The target is mouse TD and POZ domain-containing protein 4 (MATH domain).

Target sequence: KLCYRWTISNFSFFVEETEEYITSLVFSLEDNDKMTWCLRVYPTGVDEKNKDYVSLYLILLSCEKGSVWAKFEVCILNAKGEKCNTERIPSFSRIQPHQPFGFEKFITRDSFLSPAQVLTPDDKFTLLCKV

Starting binder: SRLLDKIREIAQANPNPEDAARKIARLVRENSSKGVYRFELPLDDGSQVGGRVKRTGDRYRVILLKYRPVPGDPDEYDMTIFPFDFLESQLN

The predicted pose of the binder on its target:
Amino acid sequence: KLCYRWTISNFSFFVEETEEYITSLVFSLEDNDKMTWCLRVYPTGVDEKNKDYVSLYLILLSCEKGSVWAKFEVCILNAKGEKCNTERIPSFSRIQPHQPFGFEKFITRDSFLSPAQVLTPDDKFTLLCKV
Amino acid sequence: SRLLDKIREIAQANPNPEDAARKIARLVRENSSKGVYRFELPLDDGSQVGGRVKRTGDRYRVILLKYRPVPGDPDEYDMTIFPFDFLESQLN
Repeated sequence: KLCYRWTISNFSFFVEETEEYITSLVFSLEDNDKMTWCLRVYPTGVDEKNKDYVSLYLILLSCEKGSVWAKFEVCILNAKGEKCNTERIPSFSRIQPHQPFGFEKFITRDSFLSPAQVLTPDDKFTLLCKV
Repeated sequence: SRLLDKIREIAQANPNPEDAARKIARLVRENSSKGVYRFELPLDDGSQVGGRVKRTGDRYRVILLKYRPVPGDPDEYDMTIFPFDFLESQLN
């Protein structure tokens, strides 16, 4: 498995305080059940200095060898299924379990929450990530 | 944990999110002194439920997260957020 797609409904109801987050299901890549991951989204930022942004991280949950080398790419799919707001860590990085790996400033909250934006049709948004 | 097992039983027995949230909040009130209690657990039908119970004074803010696999695609999941606010008196 090279990609994971996560659709979140009713997201607007969860946007309350900085440091609050939601997580995806746990997933495995390349059929390796011993290496598991999840995504974590902070709708109002991971901390106060990022309160105007959605923060988004890939979290390594378990692995056999203490760390994993990975790239990370994630985007939002618009209503037409097109990739928007792509962010990448293009070089292999060493990731330890439970070490957040990703983007404090994934997208501004203004852009993300705009009612007229194609990014959140019907109060849903879809993330597509590639590890 | 015994609390997590009971939450799983409530989630499986109560498909209505508000009913499940009320019963889970009551259970957490009785079994946890934490101001915020988070949980994630699988259900028998292959879906998953997560949640957060946050107590502030006599108020309980409950968020349930229901994860459903997309039919025919193991790499795609939908998650729906169900928020509720209860007064302590509403948990009896």

All structures and binding outcomes here are computed predictions, untested by experiment.

## Variant 1

What's the binding outcome of mutating the binder's Met79 to His?

Prediction: A reduction. Methionine packs against the target's Trp6, Ile8 and Ile22. Histidine keeps the backbone pairing and hydrogen-bonds to Trp6 but loses both isoleucines, suggesting that this spot prefers a nonpolar side chain. The starting binder remains the working design.

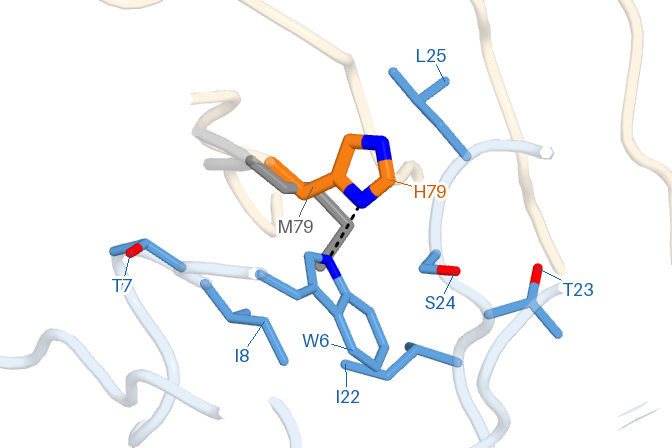
Met79 to His near target Trp6, Ile8 and Ile22, with the old side chain gray, the new one orange and target residues blue. These views use one predicted model apiece and draw its polar contacts as dashes; the description keeps to bonds found in a majority of the models.

## Variant 2

Verdict on Arg52 to Lys?

Prediction: Neutral. Either residue forms salt bridges with the target's Glu16 and Glu20, so positive charge seems sufficient. The working design keeps arginine.

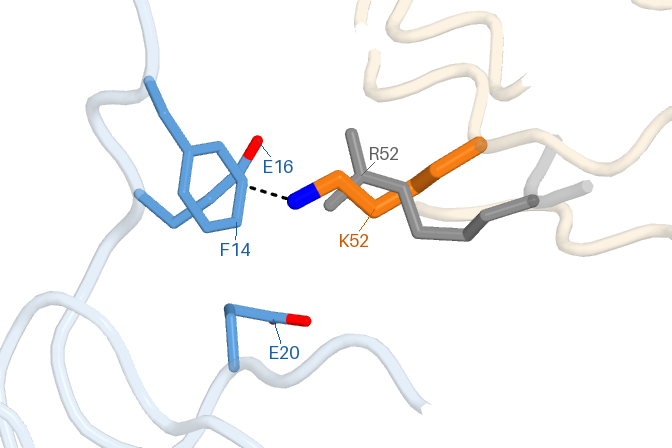
Arg52 to Lys near target Glu16 and Glu20.

## Variant 3

Could Ile81 to Leu weaken the interaction with the target?

Prediction: Unlikely; it should stay similar. Leucine still meets the target's Ile8, Asn10 and Phe14, trading Phe11 for Ile22. This largely hydrophobic patch appears to accept either shape, and isoleucine stays.

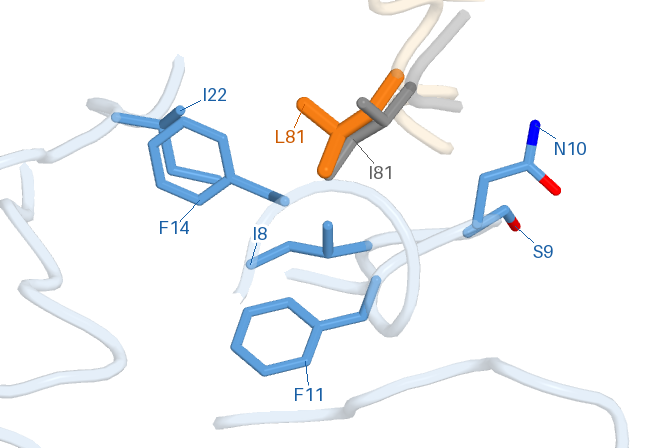
Ile81 to Leu among target Ile8, Phe11, Phe14 and Ile22.

## Variant 4

What's the binding outcome of Asp75 to Asn with Ile81 to Thr?

Prediction: No meaningful change. The binder shifts, moving the backbone pairing of its residue 75 from target Arg5 to Cys3 and losing the salt bridge to Lys1. Threonine leaves the target's Phe11 and Phe14 but hydrogen-bonds to Trp6 and reaches Ile22, which may compensate. Neither mutation is kept.

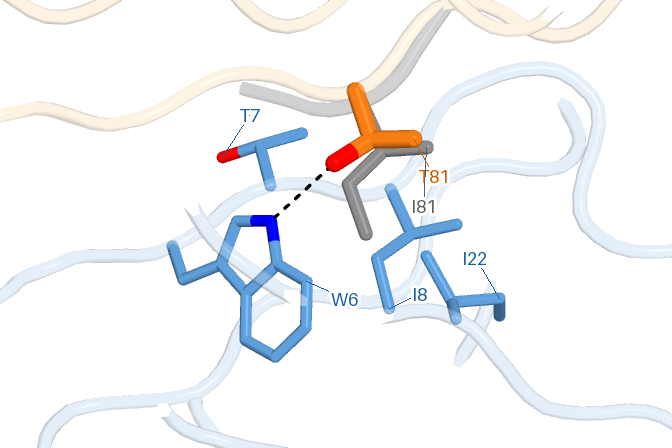
Ile81 to Thr near target Trp6, Ile8 and Ile22, with the old binder overlaid on the new pose.

## Variant 5

Verdict on Tyr67 to Ser?

Prediction: Neutral. Serine gives up a hydrogen bond to the target's Thr23 backbone and contact with Ser24, but still touches Leu25. The ring seems dispensable, though the working design retains it.

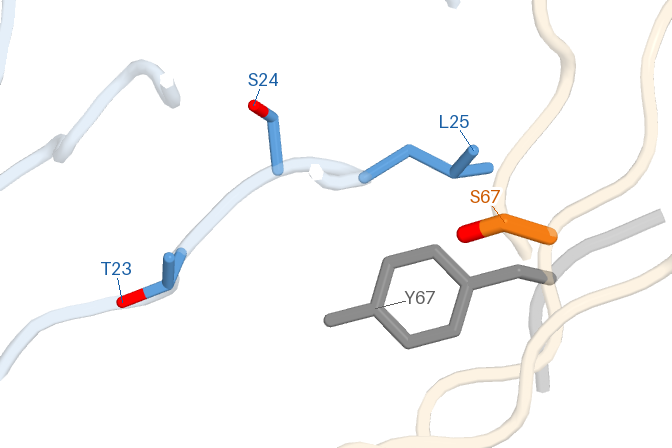
Tyr67 to Ser beside target Thr23, Ser24 and Leu25.

## Variant 6

Could Asp75 to Leu with Tyr77 to His weaken the interaction?

Prediction: Unlikely; it should strengthen it greatly. In a binder loop, leucine exchanges a salt bridge to the target's Lys1 for packing against Cys3, Tyr4 and Phe27. Histidine preserves tyrosine's contacts and adds a hydrogen bond to target Tyr4. Both the nonpolar packing and the new bond plausibly help, though this variant cannot separate them. It becomes the working design.

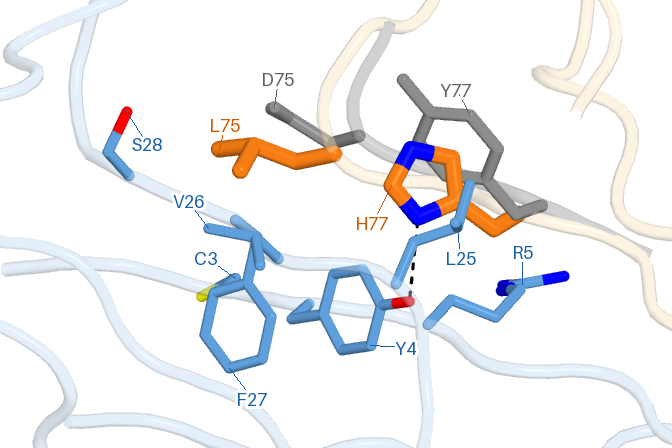
Asp75 to Leu and Tyr77 to His near target Cys3, Tyr4, Leu25 and Phe27.

## Variant 7

What's the binding outcome of Phe82 to Tyr?

Prediction: No meaningful shift. Phenylalanine has no lasting contact with the target, and tyrosine only grazes its Asn10, so the added hydroxyl probably has little to do. The mutation is set aside.

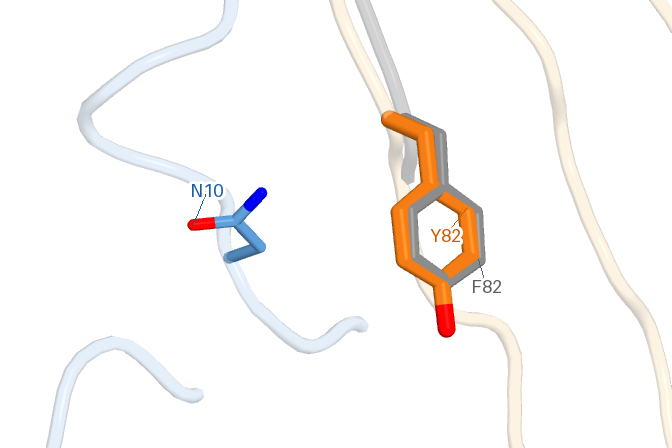
Phe82 to Tyr near target Asn10.

## Variant 8

Verdict on Arg38 to Phe with Ile81 to Ser?

Prediction: Strongly detrimental. Phenylalanine cannot replace arginine's salt bridge to target Glu20. The binder shifts, and serine hydrogen-bonds to the target's Trp6 while losing Phe11 and Phe14. Threonine made a similar trade harmlessly in variant 4, so the lost charge, serine's smaller size or both may be responsible. Neither mutation is kept.

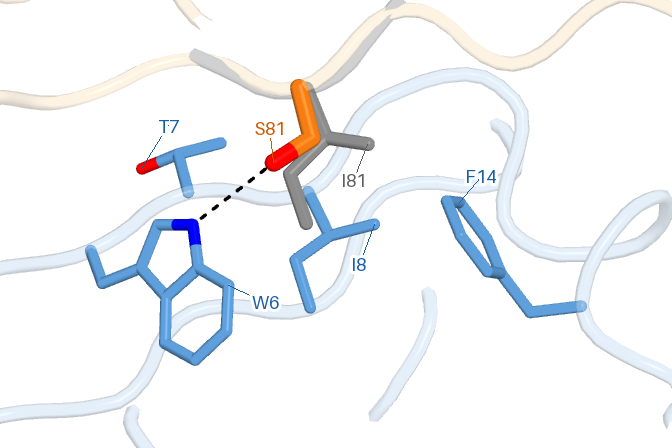
Ile81 to Ser near target Trp6, Ile8 and Phe14, with the old binder overlaid on the new pose.

## Variant 9

Could His77 to Met, Asp78 to Gln and Met79 to Thr weaken the interaction?

Prediction: Yes, they likely weaken it. Binder position 77 loses its hydrogen bond and packing with target Tyr4, and threonine no longer reaches the target's Ile8 and Ile22. Either loss could matter, whereas binder residue 78 only brushes target Thr7 before and after. All are dropped.

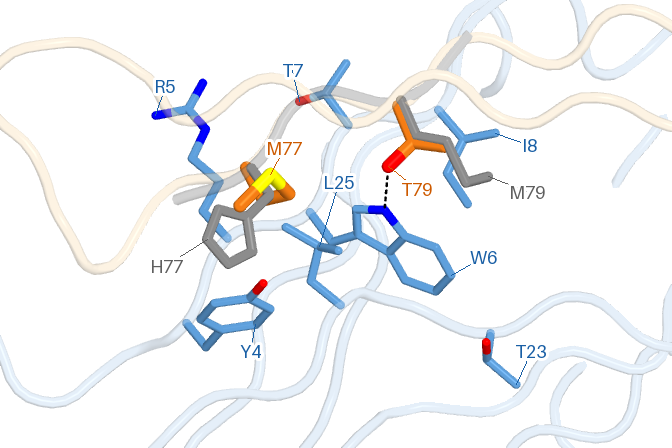
His77 to Met and Met79 to Thr near target Tyr4, Trp6 and Ile8.

## Variant 10

What's the binding outcome of combining Arg52 to Lys, Tyr67 to Ser and Phe82 to Tyr?

Prediction: An improvement. Lysine keeps the salt bridge to target Glu20 and swaps the one to Glu16 for a hydrogen bond to the Val15 backbone. Serine touches target Leu25, now joined by the binder's Pro69, while Tyr82 makes no stable contact. Each mutation was neutral alone, and the contacts do not clearly explain their joint benefit. All three enter the working design.

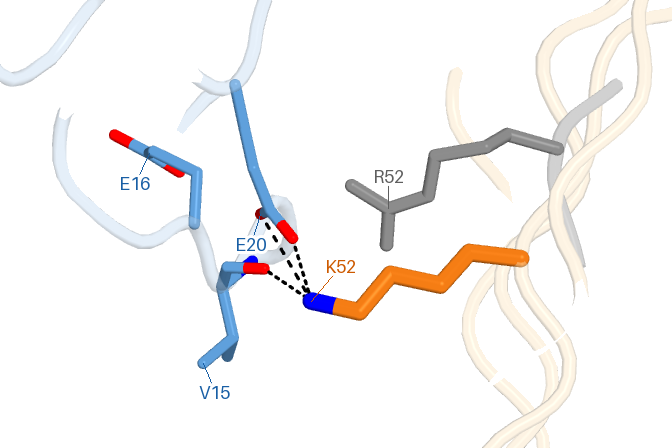
Arg52 to Lys near target Val15, Glu16 and Glu20.

## Variant 11

Verdict on Ser67 to Asp, Asp78 to Glu and Thr80 to Glu?

Prediction: Detrimental. Aspartate adds hydrogen bonds to the target's Trp6 and Leu25 backbone, and the glutamates keep their predecessors' contacts. However, binder Ile63 and Leu65 lose target Phe14. That loss, or the cost of placing charge beside nonpolar residues, may outweigh the gains. The working design is unchanged.

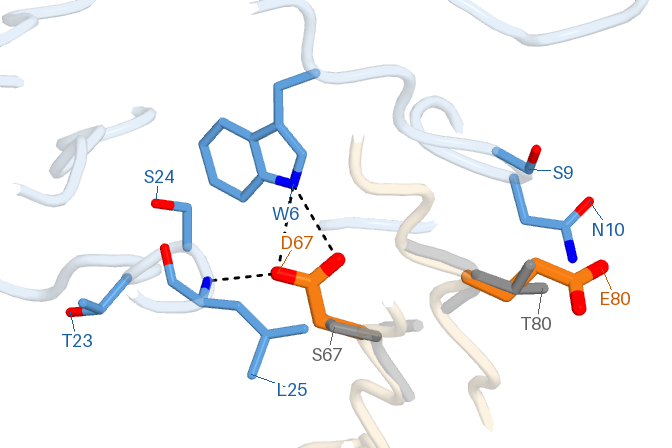
Ser67 to Asp and Thr80 to Glu near target Trp6, Ser9 and Leu25.

## Variant 12

Could Pro83 to Arg weaken the interaction?

Prediction: Unlikely; it should strengthen it. Both residues lie against target Phe13, so the contacts offer no clear reason. Arginine's positive charge may favor the aromatic ring, or its backbone may suit a strand better than proline's. The mutation is carried forward.

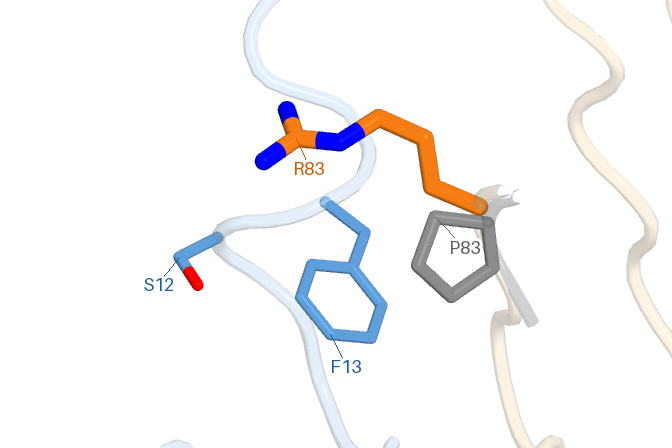
Pro83 to Arg beside target Ser12 and Phe13.

## Variant 13

What's the binding outcome of Leu65 to Phe with Glu76 to Asn?

Prediction: No meaningful shift. Phenylalanine covers the target's Phe14 and Ile22 as leucine does, and asparagine, like glutamate, rests against target Arg5. Both positions seem tolerant, and neither mutation is adopted.

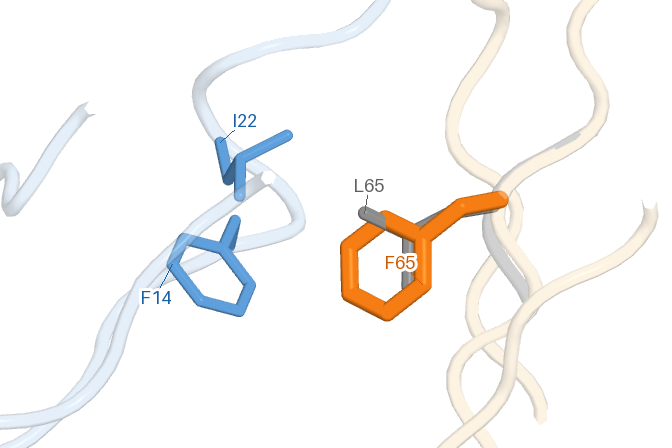
Leu65 to Phe beside target Phe14 and Ile22.

## Variant 14

Verdict on Arg38 to Ser, Leu75 to Asn and Thr80 to Tyr?

Prediction: Detrimental. Serine loses the salt bridge to target Glu20. Asparagine holds its backbone pairing but forfeits leucine's packing against the target's Leu2, Cys3, Tyr4 and Phe27. Tyrosine's firmer contact with target Ser9 apparently cannot compensate, and the variant is discarded.

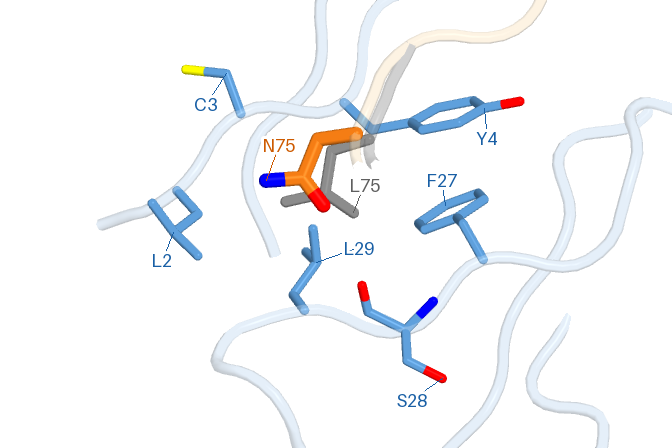
Leu75 to Asn near target Leu2, Cys3, Tyr4 and Phe27.

## Variant 15

Could His77 to Tyr weaken the interaction?

Prediction: Yes, it likely weakens it greatly. Tyrosine still packs against the target's Tyr4, Leu25 and Phe27 but lacks the hydrogen bond to Tyr4. Binder Leu75 also loses target Leu2 and Cys3, and binder Arg38 loses its salt bridge. This single mutation isolates histidine's value, which probably comes from its hydrogen bond and smaller ring. Histidine stays.

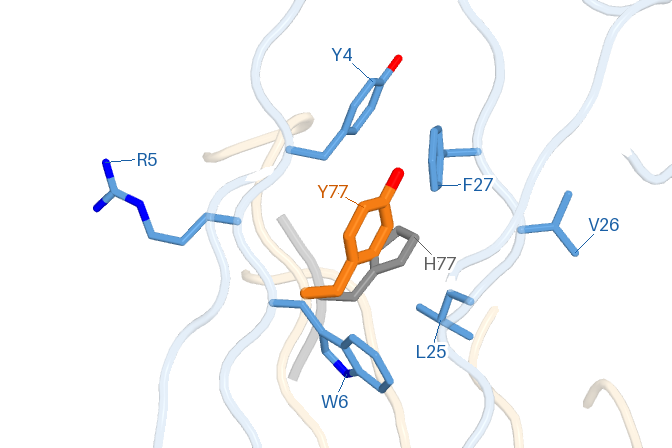
His77 to Tyr near target Tyr4, Leu25 and Phe27.

## What the target wants

The best predicted design is variant 12, which ranks far above the start and carries Lys52, Ser67, Leu75, His77, Tyr82 and Arg83.

Final binder: SRLLDKIREIAQANPNPEDAARKIARLVRENSSKGVYRFELPLDDGSQVGGKVKRTGDRYRVILLKSRPVPGDPLEHDMTIYRFDFLESQLN

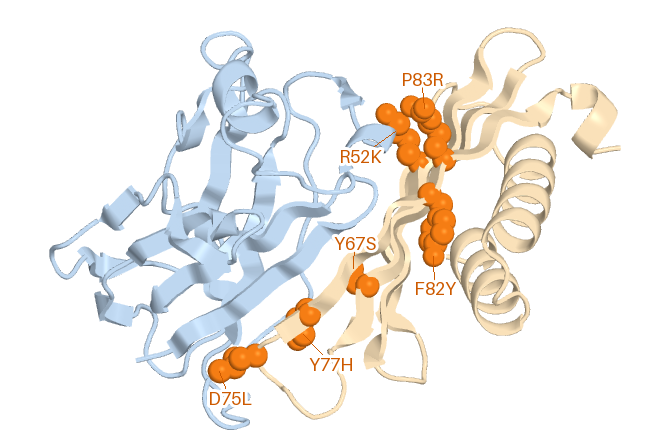
The final complex, with the target pale blue, the binder pale orange and side chains that differ from the start as orange spheres.

The predictions favor a binder whose residues 75, 77, 79 and 81 pair through their backbones with the target strand containing Arg5, Thr7 and Ser9. Along this stretch, the best-supported choices are His77, hydrogen-bonded to target Tyr4, and a long nonpolar Met79 against target Trp6, Ile8 and Ile22. Leucine appears to suit binder position 75, although it was never changed alone, and either isoleucine or leucine serves at 81.

Around that core, the predictions favor binder Arg83 against target Phe13, a hydrophobic residue at 65 against target Phe14, and positive charges at 38 and 52 facing target Glu20. The binder's Lys52, Ser67 and Tyr82 help as a set.

They argue against Tyr77 and His79 in the binder and, less certainly because mutations came together, against removing Arg38 or putting an acid at 67. Trading nonpolar packing for a hydrogen bond to target Trp6 never improves the predicted binding in these variants.